A helical minibinder against elongation factor P

The site on elongation factor P poses a problem of mixed chemistry. Its strands expose aromatic and aliphatic side chains, while glutamates lie among them and in the adjoining loops. A binder has to cover the greasy patches while accommodating charged and polar groups that are costly to take out of water.

Target sequence: MAVLLEAINIKRKSMFEFENAPYVCLDSDITKPTARGGQTLVRLKMRNLLTSAVFEKTFKANDNFKEPDLQLVPASYLYSDAQGSHFLDQETFETLTLDEGKVGNALDYLVEGALLQLHKYNGNPIGLQLPQFVELEVTYTEPGSKGDSSSGTGTKPAKLETGLDIRVPPFIKQGEKVKITTETGEFSGRA

Starting design, a minibinder of 64 residues: GEEELVRDFRAELFAMLRRFRDLRRRGLLSARETEEMIAYIQAFRERFRGRKAEVRAAERAARQ

Predicted starting complex, target first:
């Protein structure tokens, strides 16, 4: 039995099926009725994951959607070029390509060879799912910070091997691998 | 067997990708050299898929 989603429960990043295509919610806004007998409405800003087209549509709070039938496929990141970002399907060993719009800022967390999951819809790669944590090398950070907080809660800037800038505790040294939460882009610990 | 082949392929591919990343970050690859390395990685993948099929077929034949 397919899981049904009510419009009122669709939030930013929720995926749902609409008109036989997969969508992701970019933003939701709930409007309560001002008149007796009116219905709660949900306005969704939503992206078609196949076409990248963005729409704003209004639904009744209790309108139902199916979850899209997405396959999670283990893959490794190969490299990026003018055609997009290329991944090796770890089950078939075929190359799968995602354009820049489908990758977003994920390359801030990926080095060549990194493992991840690809989302496929009807055989088409439409997105990726980063691991919750990644381990990346710090390529630049100050040895210490003159005038830092005496409380021991201060942080300092660091640049990671992917080019991502983050803040780390003062004890982190250049050349160390650090654990990063991919959802927030924040330091999570030593690797 | 097939399991060993897959393990060795993954190890070698990841080593190639790590070296490719390092050379690109250091600016040591021309556009042509980048294309050549990409082609090499793709050819390596294709040879692996062929070799995997051969190993699978040989194992199937040995069971007869």
């Amino acid at each position: 039995m397919a899981v049904l989603l009510e419009a009122i429960n669709i939030k930013r990043k929720s995926m749902f099926e609409f008109e036989n295509a997969p969508y992701v919610c970019l933003d939701s806004d709930i409007t309560k009725p001002t008149a007796r007998g009116g219905q709660t409405l949900v306005r969704l800003k939503m992206r078609n994951l196949l076409t990248s087209a963005v729409f704003e549509k209004t639904f009744k709070a209790n309108d139902n959607f199916k979850e899209p039938d997405l396959q999670l496929v283990p893959a490794s990141y190969l490299y990026s070029d003018a055609q997009g970002s290329h991944f090796l399907d770890q089950e078939t060993f075929e190359t799968l390509t995602l354009d820049e719009g489908k990758v977003g800022n994920a390359l801030d967390y990926l080095v060549e060879g990194a493992l991840l999951q690809l989302h496929k819809y009807n055989g088409n790669p439409i997105g990726l799912q980063l691991p919750q944590f990644v381990e990346l090398e710090v390529t630049y950070t100050e040895p210490g910070s003159k005038g830092d907080s005496s409380s021991g809660t201060g942080t300092k800037p660091a640049k990671l091997e992917t080019g991502l800038d983050i803040r780390v505790p003062p004890f982190i040294k250049q050349g160390e691998k650090v654990k990063i939460t991919t959802e927030t882009g924040e330091f999570s610990g030593r690797a | 067997g097939e399991e060993e082949l897959v393990r060795d392929f993954r190890a070698e591919l990841f080593a190639m990708l790590r070296r490719f990343r390092d050379l690109r970050r250091r600016g040591l690859l021309s556009a042509r050299e980048t294309e050549e390395m990409i082609a090499y990685i793709q050819a390596f993948r294709e040879r692996f898929r062929g070799r995997k099929a051969e190993v699978r077929a040989a194992e199937r034949a040995a069971r007869q």

All structures here are computed, and every judgment of binding comes from a predicted score for the interface, with nothing measured.

The starting design meets the target with two helices. Helix 1 presents Phe9, Phe14, Leu17, Phe20, Arg21 and Arg24, and helix 2 presents Ile38, Gln42, Arg45, Phe48 and Arg49. Each candidate is made from the best design so far and compared with it, and a substitution is carried forward only where stated.

Arg25Tyr, on helix 1, is inferior by the score. The arginine only grazes target Glu161, and with tyrosine the binder cannot be placed reliably. So light a contact explains little, though a positive charge near this acidic loop residue may help even at a distance.

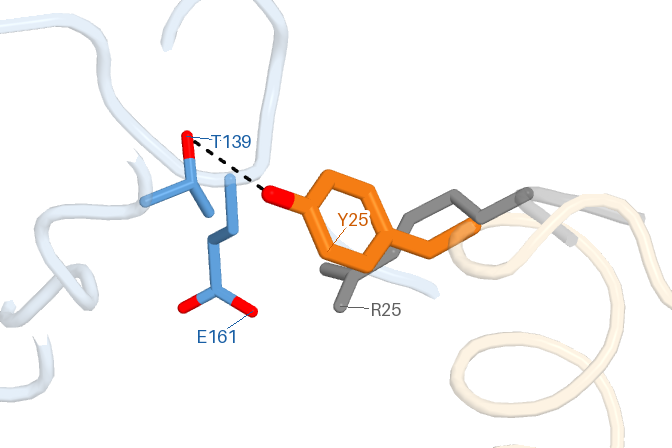
Arg25Tyr beside target Thr139 and Glu161, with the old side chain in gray, the new one in orange and target residues in blue. Dashes in these pictures mark polar contacts in a single prediction; some don't hold up in repeat predictions, and the text doesn't count them.

With Arg21Tyr, one turn earlier, the modelled interaction gets weaker. The arginine lies against target Val111 and Glu112 and forms a salt bridge with Glu161, whereas the tyrosine candidate has no dependable pose. A rigid, neutral ring may fit this acidic loop region less well than a flexible, charged chain.

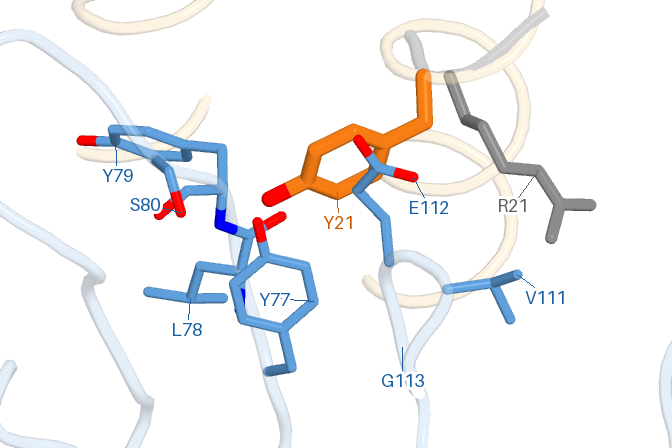
Arg21Tyr laid onto the earlier design's pose, near target Leu78, Tyr79, Val111 and Glu112.

Arg21Asn is computed to be unfavorable and leaves the binder's placement uncertain. Asparagine is polar, but it has neither the reach nor the charge to pair with target Glu161. Losing that salt bridge is a plausible cost in the starting design.

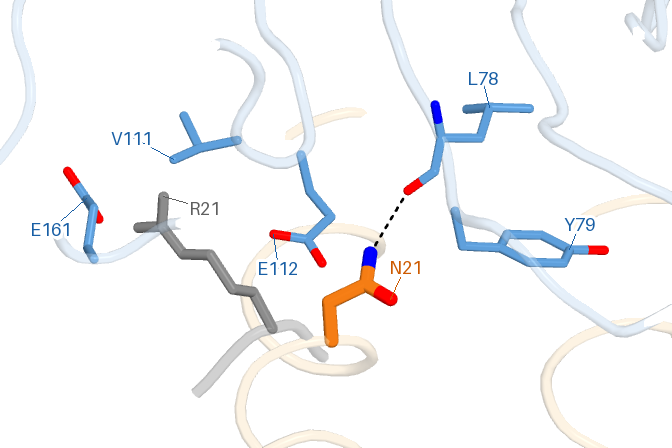
Arg21Asn with target Val111, Glu112 and Glu161.

Phe14Asn, on helix 1, makes the modelled interaction weaker. The phenyl ring rests on target Gly113, where the lack of a side chain lets a flat group approach the backbone. The candidate gives no trustworthy pose, but a small amide would presumably cover this spot poorly.

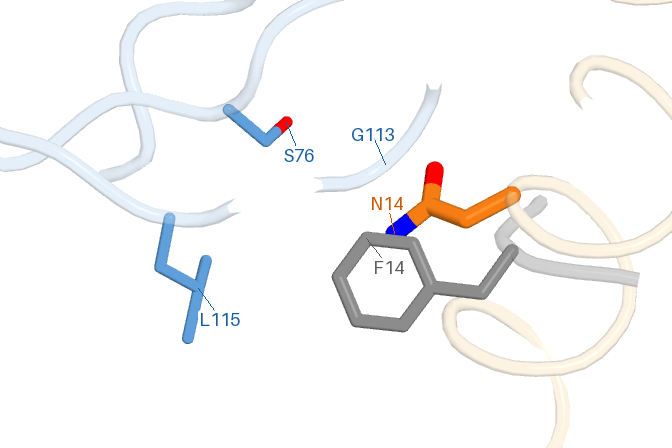
Phe14Asn superimposed on the earlier design's pose, with target Ser76, Gly113 and Leu115.

On helix 2, Arg45Leu is inferior by the score. The arginine touches target Leu88 and Phe93 and hydrogen-bonds to Thr95 and the Phe93 backbone. Leucine cannot make those bonds and apparently offers too little in exchange, although its own contacts cannot be assigned with confidence.

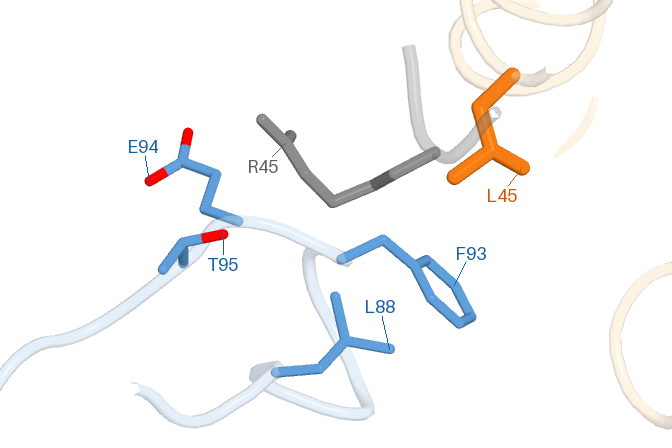
Arg45Leu laid onto the earlier design's pose, with target Leu88, Phe93, Glu94 and Thr95.

Phe20Leu, on helix 1, is computed to be unfavorable. Phenylalanine sits against target Tyr79, and with leucine no convincing arrangement emerges. Both side chains are hydrophobic, which suggests that the size or flat shape of a ring matters here.

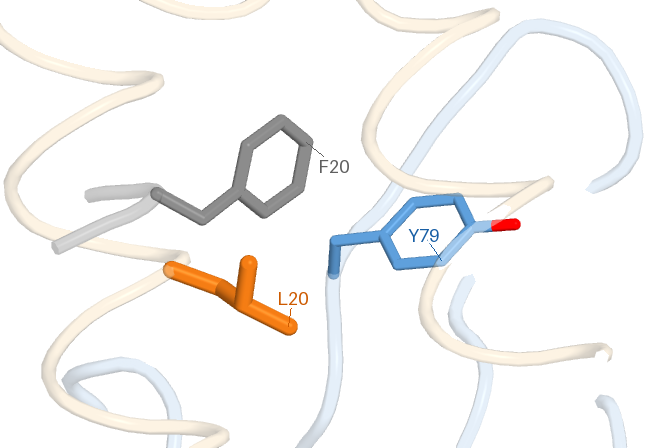
Phe20Leu beside target Tyr79.

The modelled interaction gets weaker with Phe9Val. This ring, early in helix 1, reaches both Leu88 and Phe93 on the target's strands. Valine is probably too short to span the pair, though the candidate's pose is too uncertain to show it.

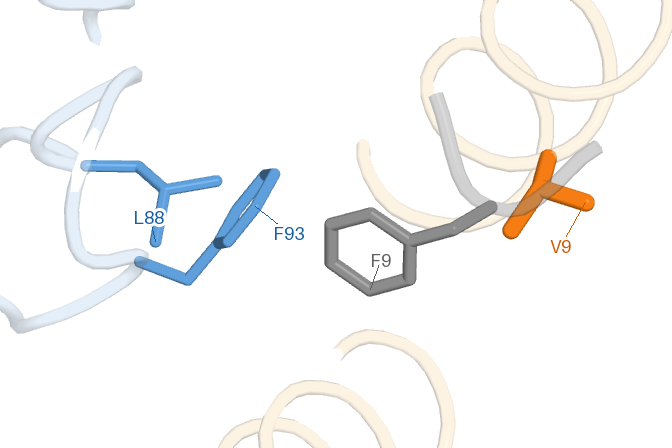
Phe9Val with target Leu88 and Phe93.

Arg24Asn is inferior by the score. From the far end of helix 1, the arginine forms a salt bridge with target Glu112, while the asparagine candidate has no reliable placement. The likely cost is the ion pair, which a short, neutral amide cannot supply.

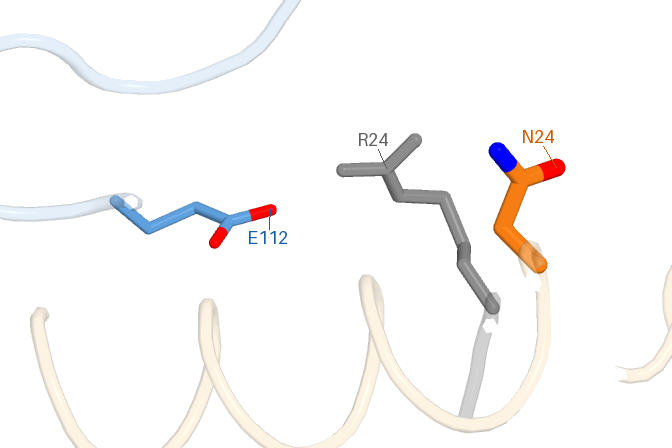
Arg24Asn beside target Glu112.

Phe20Tyr is superior by the score and becomes the best design so far. The ring's contact shifts from target Tyr79 to Glu112. Elsewhere, binder Arg10 comes to lie against target Phe93, and binder Arg21 loses its salt bridge to Glu161. Tyrosine keeps the ring that leucine lacks and adds a polar tip, which may suit the edge of an acidic loop. No hydrogen bond from the hydroxyl is seen, however, and the gain could partly reflect the adjustments elsewhere.

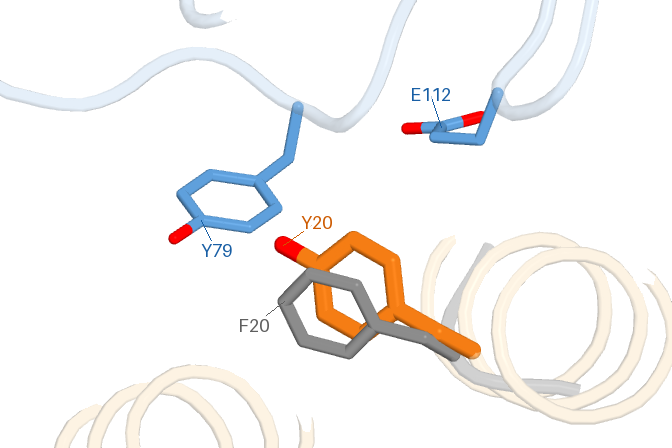
Phe20Tyr with target Tyr79 and Glu112.

With Tyr20 carried forward, Arg45Phe is computed to be unfavorable. The arginine here contacts target Leu88 and still hydrogen-bonds to Thr95 and the Phe93 backbone. Phenylalanine gives up those bonds and yields no well-defined pose. As with leucine, hydrophobic character alone seems insufficient to replace them.

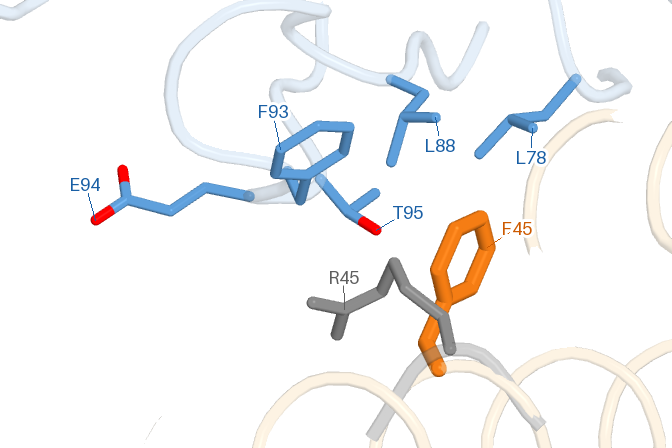
Arg45Phe superimposed on the earlier design's pose, with target Leu78, Leu88, Phe93 and Thr95.

Arg21Trp makes the modelled interaction much weaker. The arginine still lies along target Val111 and Glu112, and with tryptophan the binder's position becomes unreliable. The bridge to Glu161 is already absent, so its loss cannot be the reason. Taken with the tyrosine result, this suggests that bulky rings fit poorly against this loop.

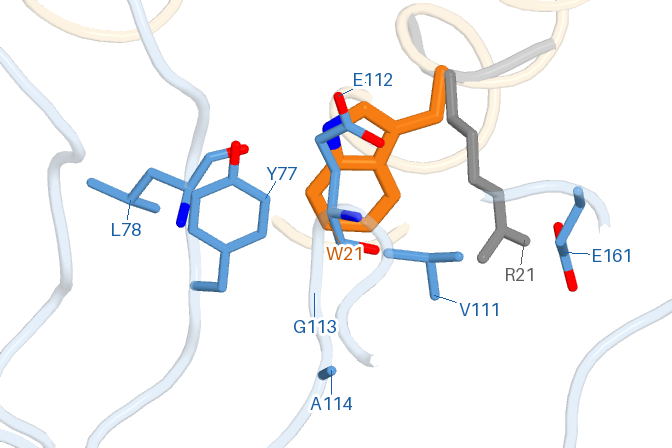
Arg21Trp laid onto the earlier design's pose, near target Val111, Glu112, Gly113 and Glu161.

Gln42Met, on helix 2, is about level by the score and is not kept. Glutamine hydrogen-bonds to target Tyr79, whereas methionine only brushes Leu78, Tyr79 and Thr95. Binder Arg10 also loses its contact with target Phe93. The hydrogen bond may be worth little on balance, as is common when water can satisfy the same groups.

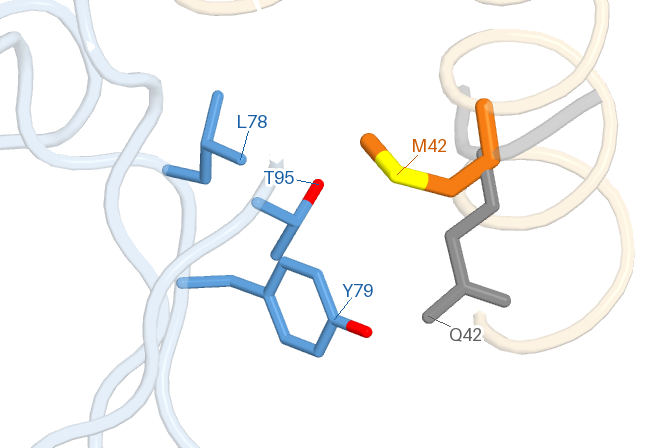
Gln42Met with target Leu78, Tyr79 and Thr95.

With Arg45Ile the modelled interaction gets much stronger, and this substitution joins Tyr20 in the best design so far. Isoleucine keeps the contact with target Leu88 and adds one with Leu78. The hydrogen bonds to Thr95 and the Phe93 backbone disappear, as does the salt bridge from binder Arg49 to target Glu94. A close nonpolar fit against the two leucines appears to outweigh these losses. Since neither leucine nor phenylalanine helps at this position, the benefit probably depends on isoleucine's shape.

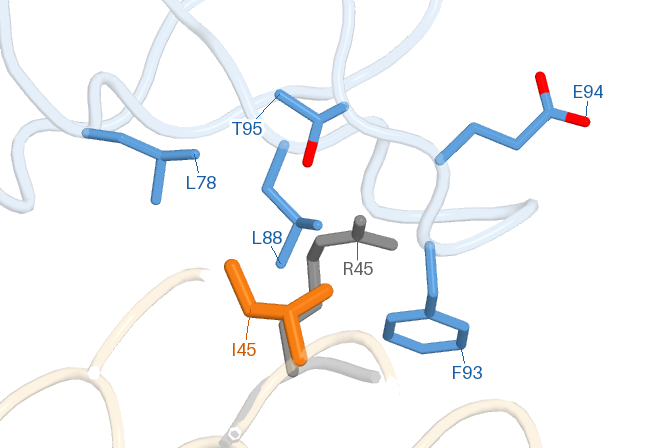
Arg45Ile with target Leu78, Leu88, Phe93, Glu94 and Thr95.

Leu17Glu, in the middle of the binding face of helix 1, is far inferior by the score. Leucine nestles against target Leu78, Glu112 and Gly113. With glutamate the binder adopts a different pose, in which the new side chain touches target Glu94 and Thr95 and hydrogen-bonds to both the side chain and backbone of Thr95. The original location would put a negative charge between a leucine and another carboxylate, which probably drives the move. New hydrogen bonds need not signal a better design when the pose has changed.

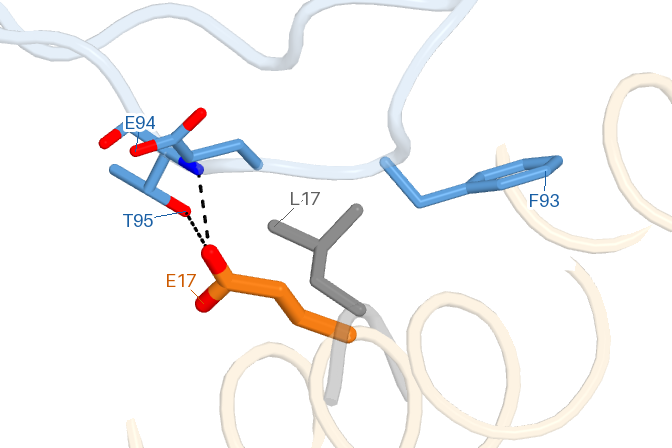
Leu17Glu with the old binder laid onto the candidate's pose, beside target Phe93, Glu94 and Thr95.

Tyr20Glu is computed to be unfavorable. A ring resting on target Glu112 is replaced by a like charge close to it, and binder Leu17 loses its contact with target Gly113. Repulsion and the loss of aromatic surface probably both contribute.

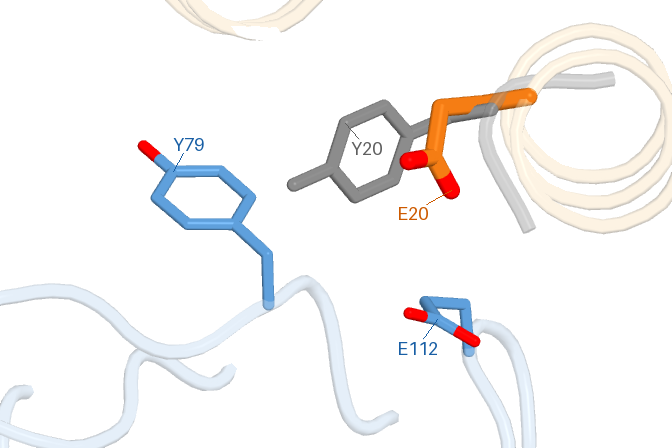
Tyr20Glu with target Tyr79 and Glu112.

Arg21Asn, now in the Phe20Tyr/Arg45Ile background, leaves the modelled interaction essentially unchanged and is not carried forward. Where arginine touches target Val111 and Glu112, asparagine touches Glu112 and hydrogen-bonds to it. Binder Ile45 loses contact with target Leu88, and binder Arg18 comes near the like charge of target Lys177. The same substitution is unfavorable in the starting design, perhaps because Arg21 there has a salt bridge to lose. A substitution's effect can thus depend on the design that receives it.

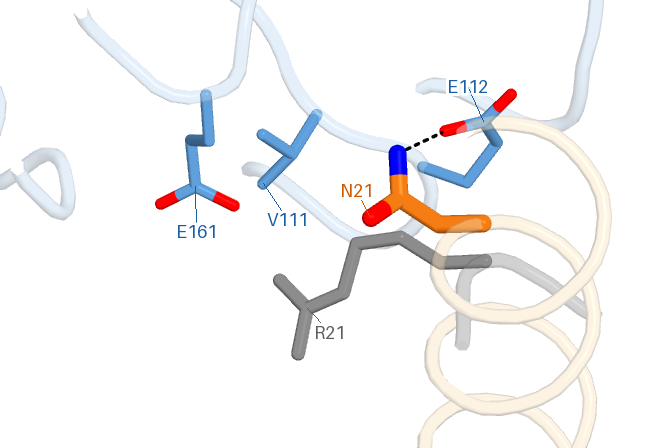
Arg21Asn beside target Val111, Glu112 and Glu161.

Ile45Leu is computed to be strongly unfavorable. Isoleucine sits against target Leu78 and Leu88, while leucine only skims these two and Thr95. A new contact between binder Leu13 and target Leu78 does not make up the difference. The two side chains are isomers, so the comparison points to geometry: isoleucine branches next to the backbone, apparently putting its bulk where the target's leucines can meet it.

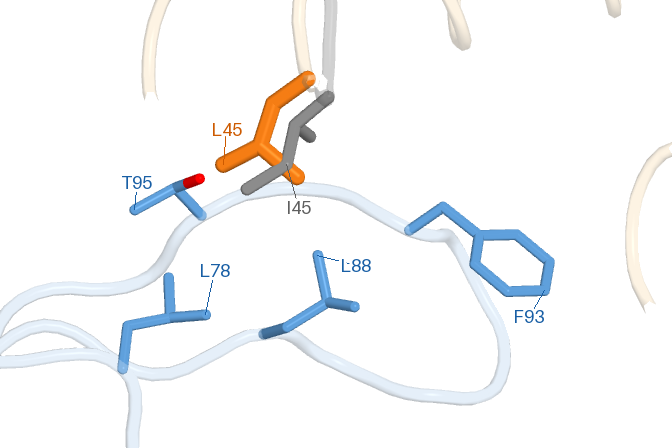
Ile45Leu with target Leu78, Leu88, Phe93 and Thr95.

The best design overall is Phe20Tyr/Arg45Ile, which is far superior to the start by the score and has a confidently predicted interface.

Final sequence: GEEELVRDFRAELFAMLRRYRDLRRRGLLSARETEEMIAYIQAFIERFRGRKAEVRAAERAARQ

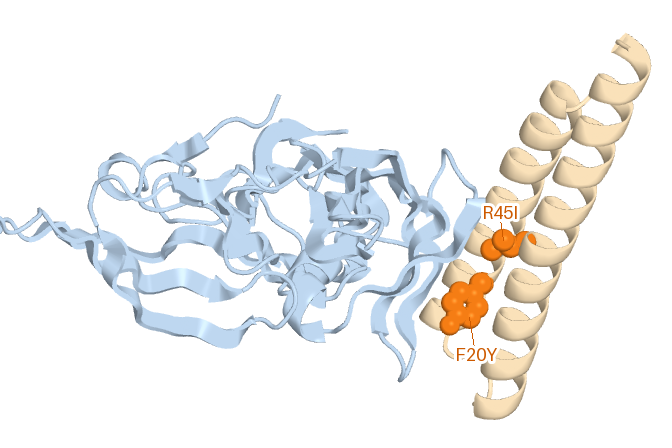
The whole final complex, with the target in pale blue, the binder in pale orange and the side chains that differ from the start as orange spheres.

The predictions favor a binder that covers the target's strands with closely fitted nonpolar side chains. The sharpest preference is for isoleucine at binder position 45, against target Leu78 and Leu88. Leucine at 17 and phenylalanine at 9 extend that cover, and phenylalanine at 14 is preferred to asparagine in the starting design. In the final model, binder Val6, Arg10, Phe48, Arg49 and Lys52 also gather around target Phe93, and binder Ile38 and Ile41 meet Tyr79, though no substitution tests these positions.

Toward the acidic loops, the predictions favor a ring at binder position 20, with tyrosine ahead of phenylalanine. They also favor arginine at 24, paired with target Glu112, and at 25, paired in the final model with Glu137 and Glu161. Position 21 takes arginine or, in the final background, asparagine, and position 42 tolerates methionine in place of glutamine. The choices to avoid are glutamate at 17 or 20, bulky rings at 21, smaller side chains in place of the rings of helix 1, and leucine or phenylalanine as stand-ins for isoleucine at 45.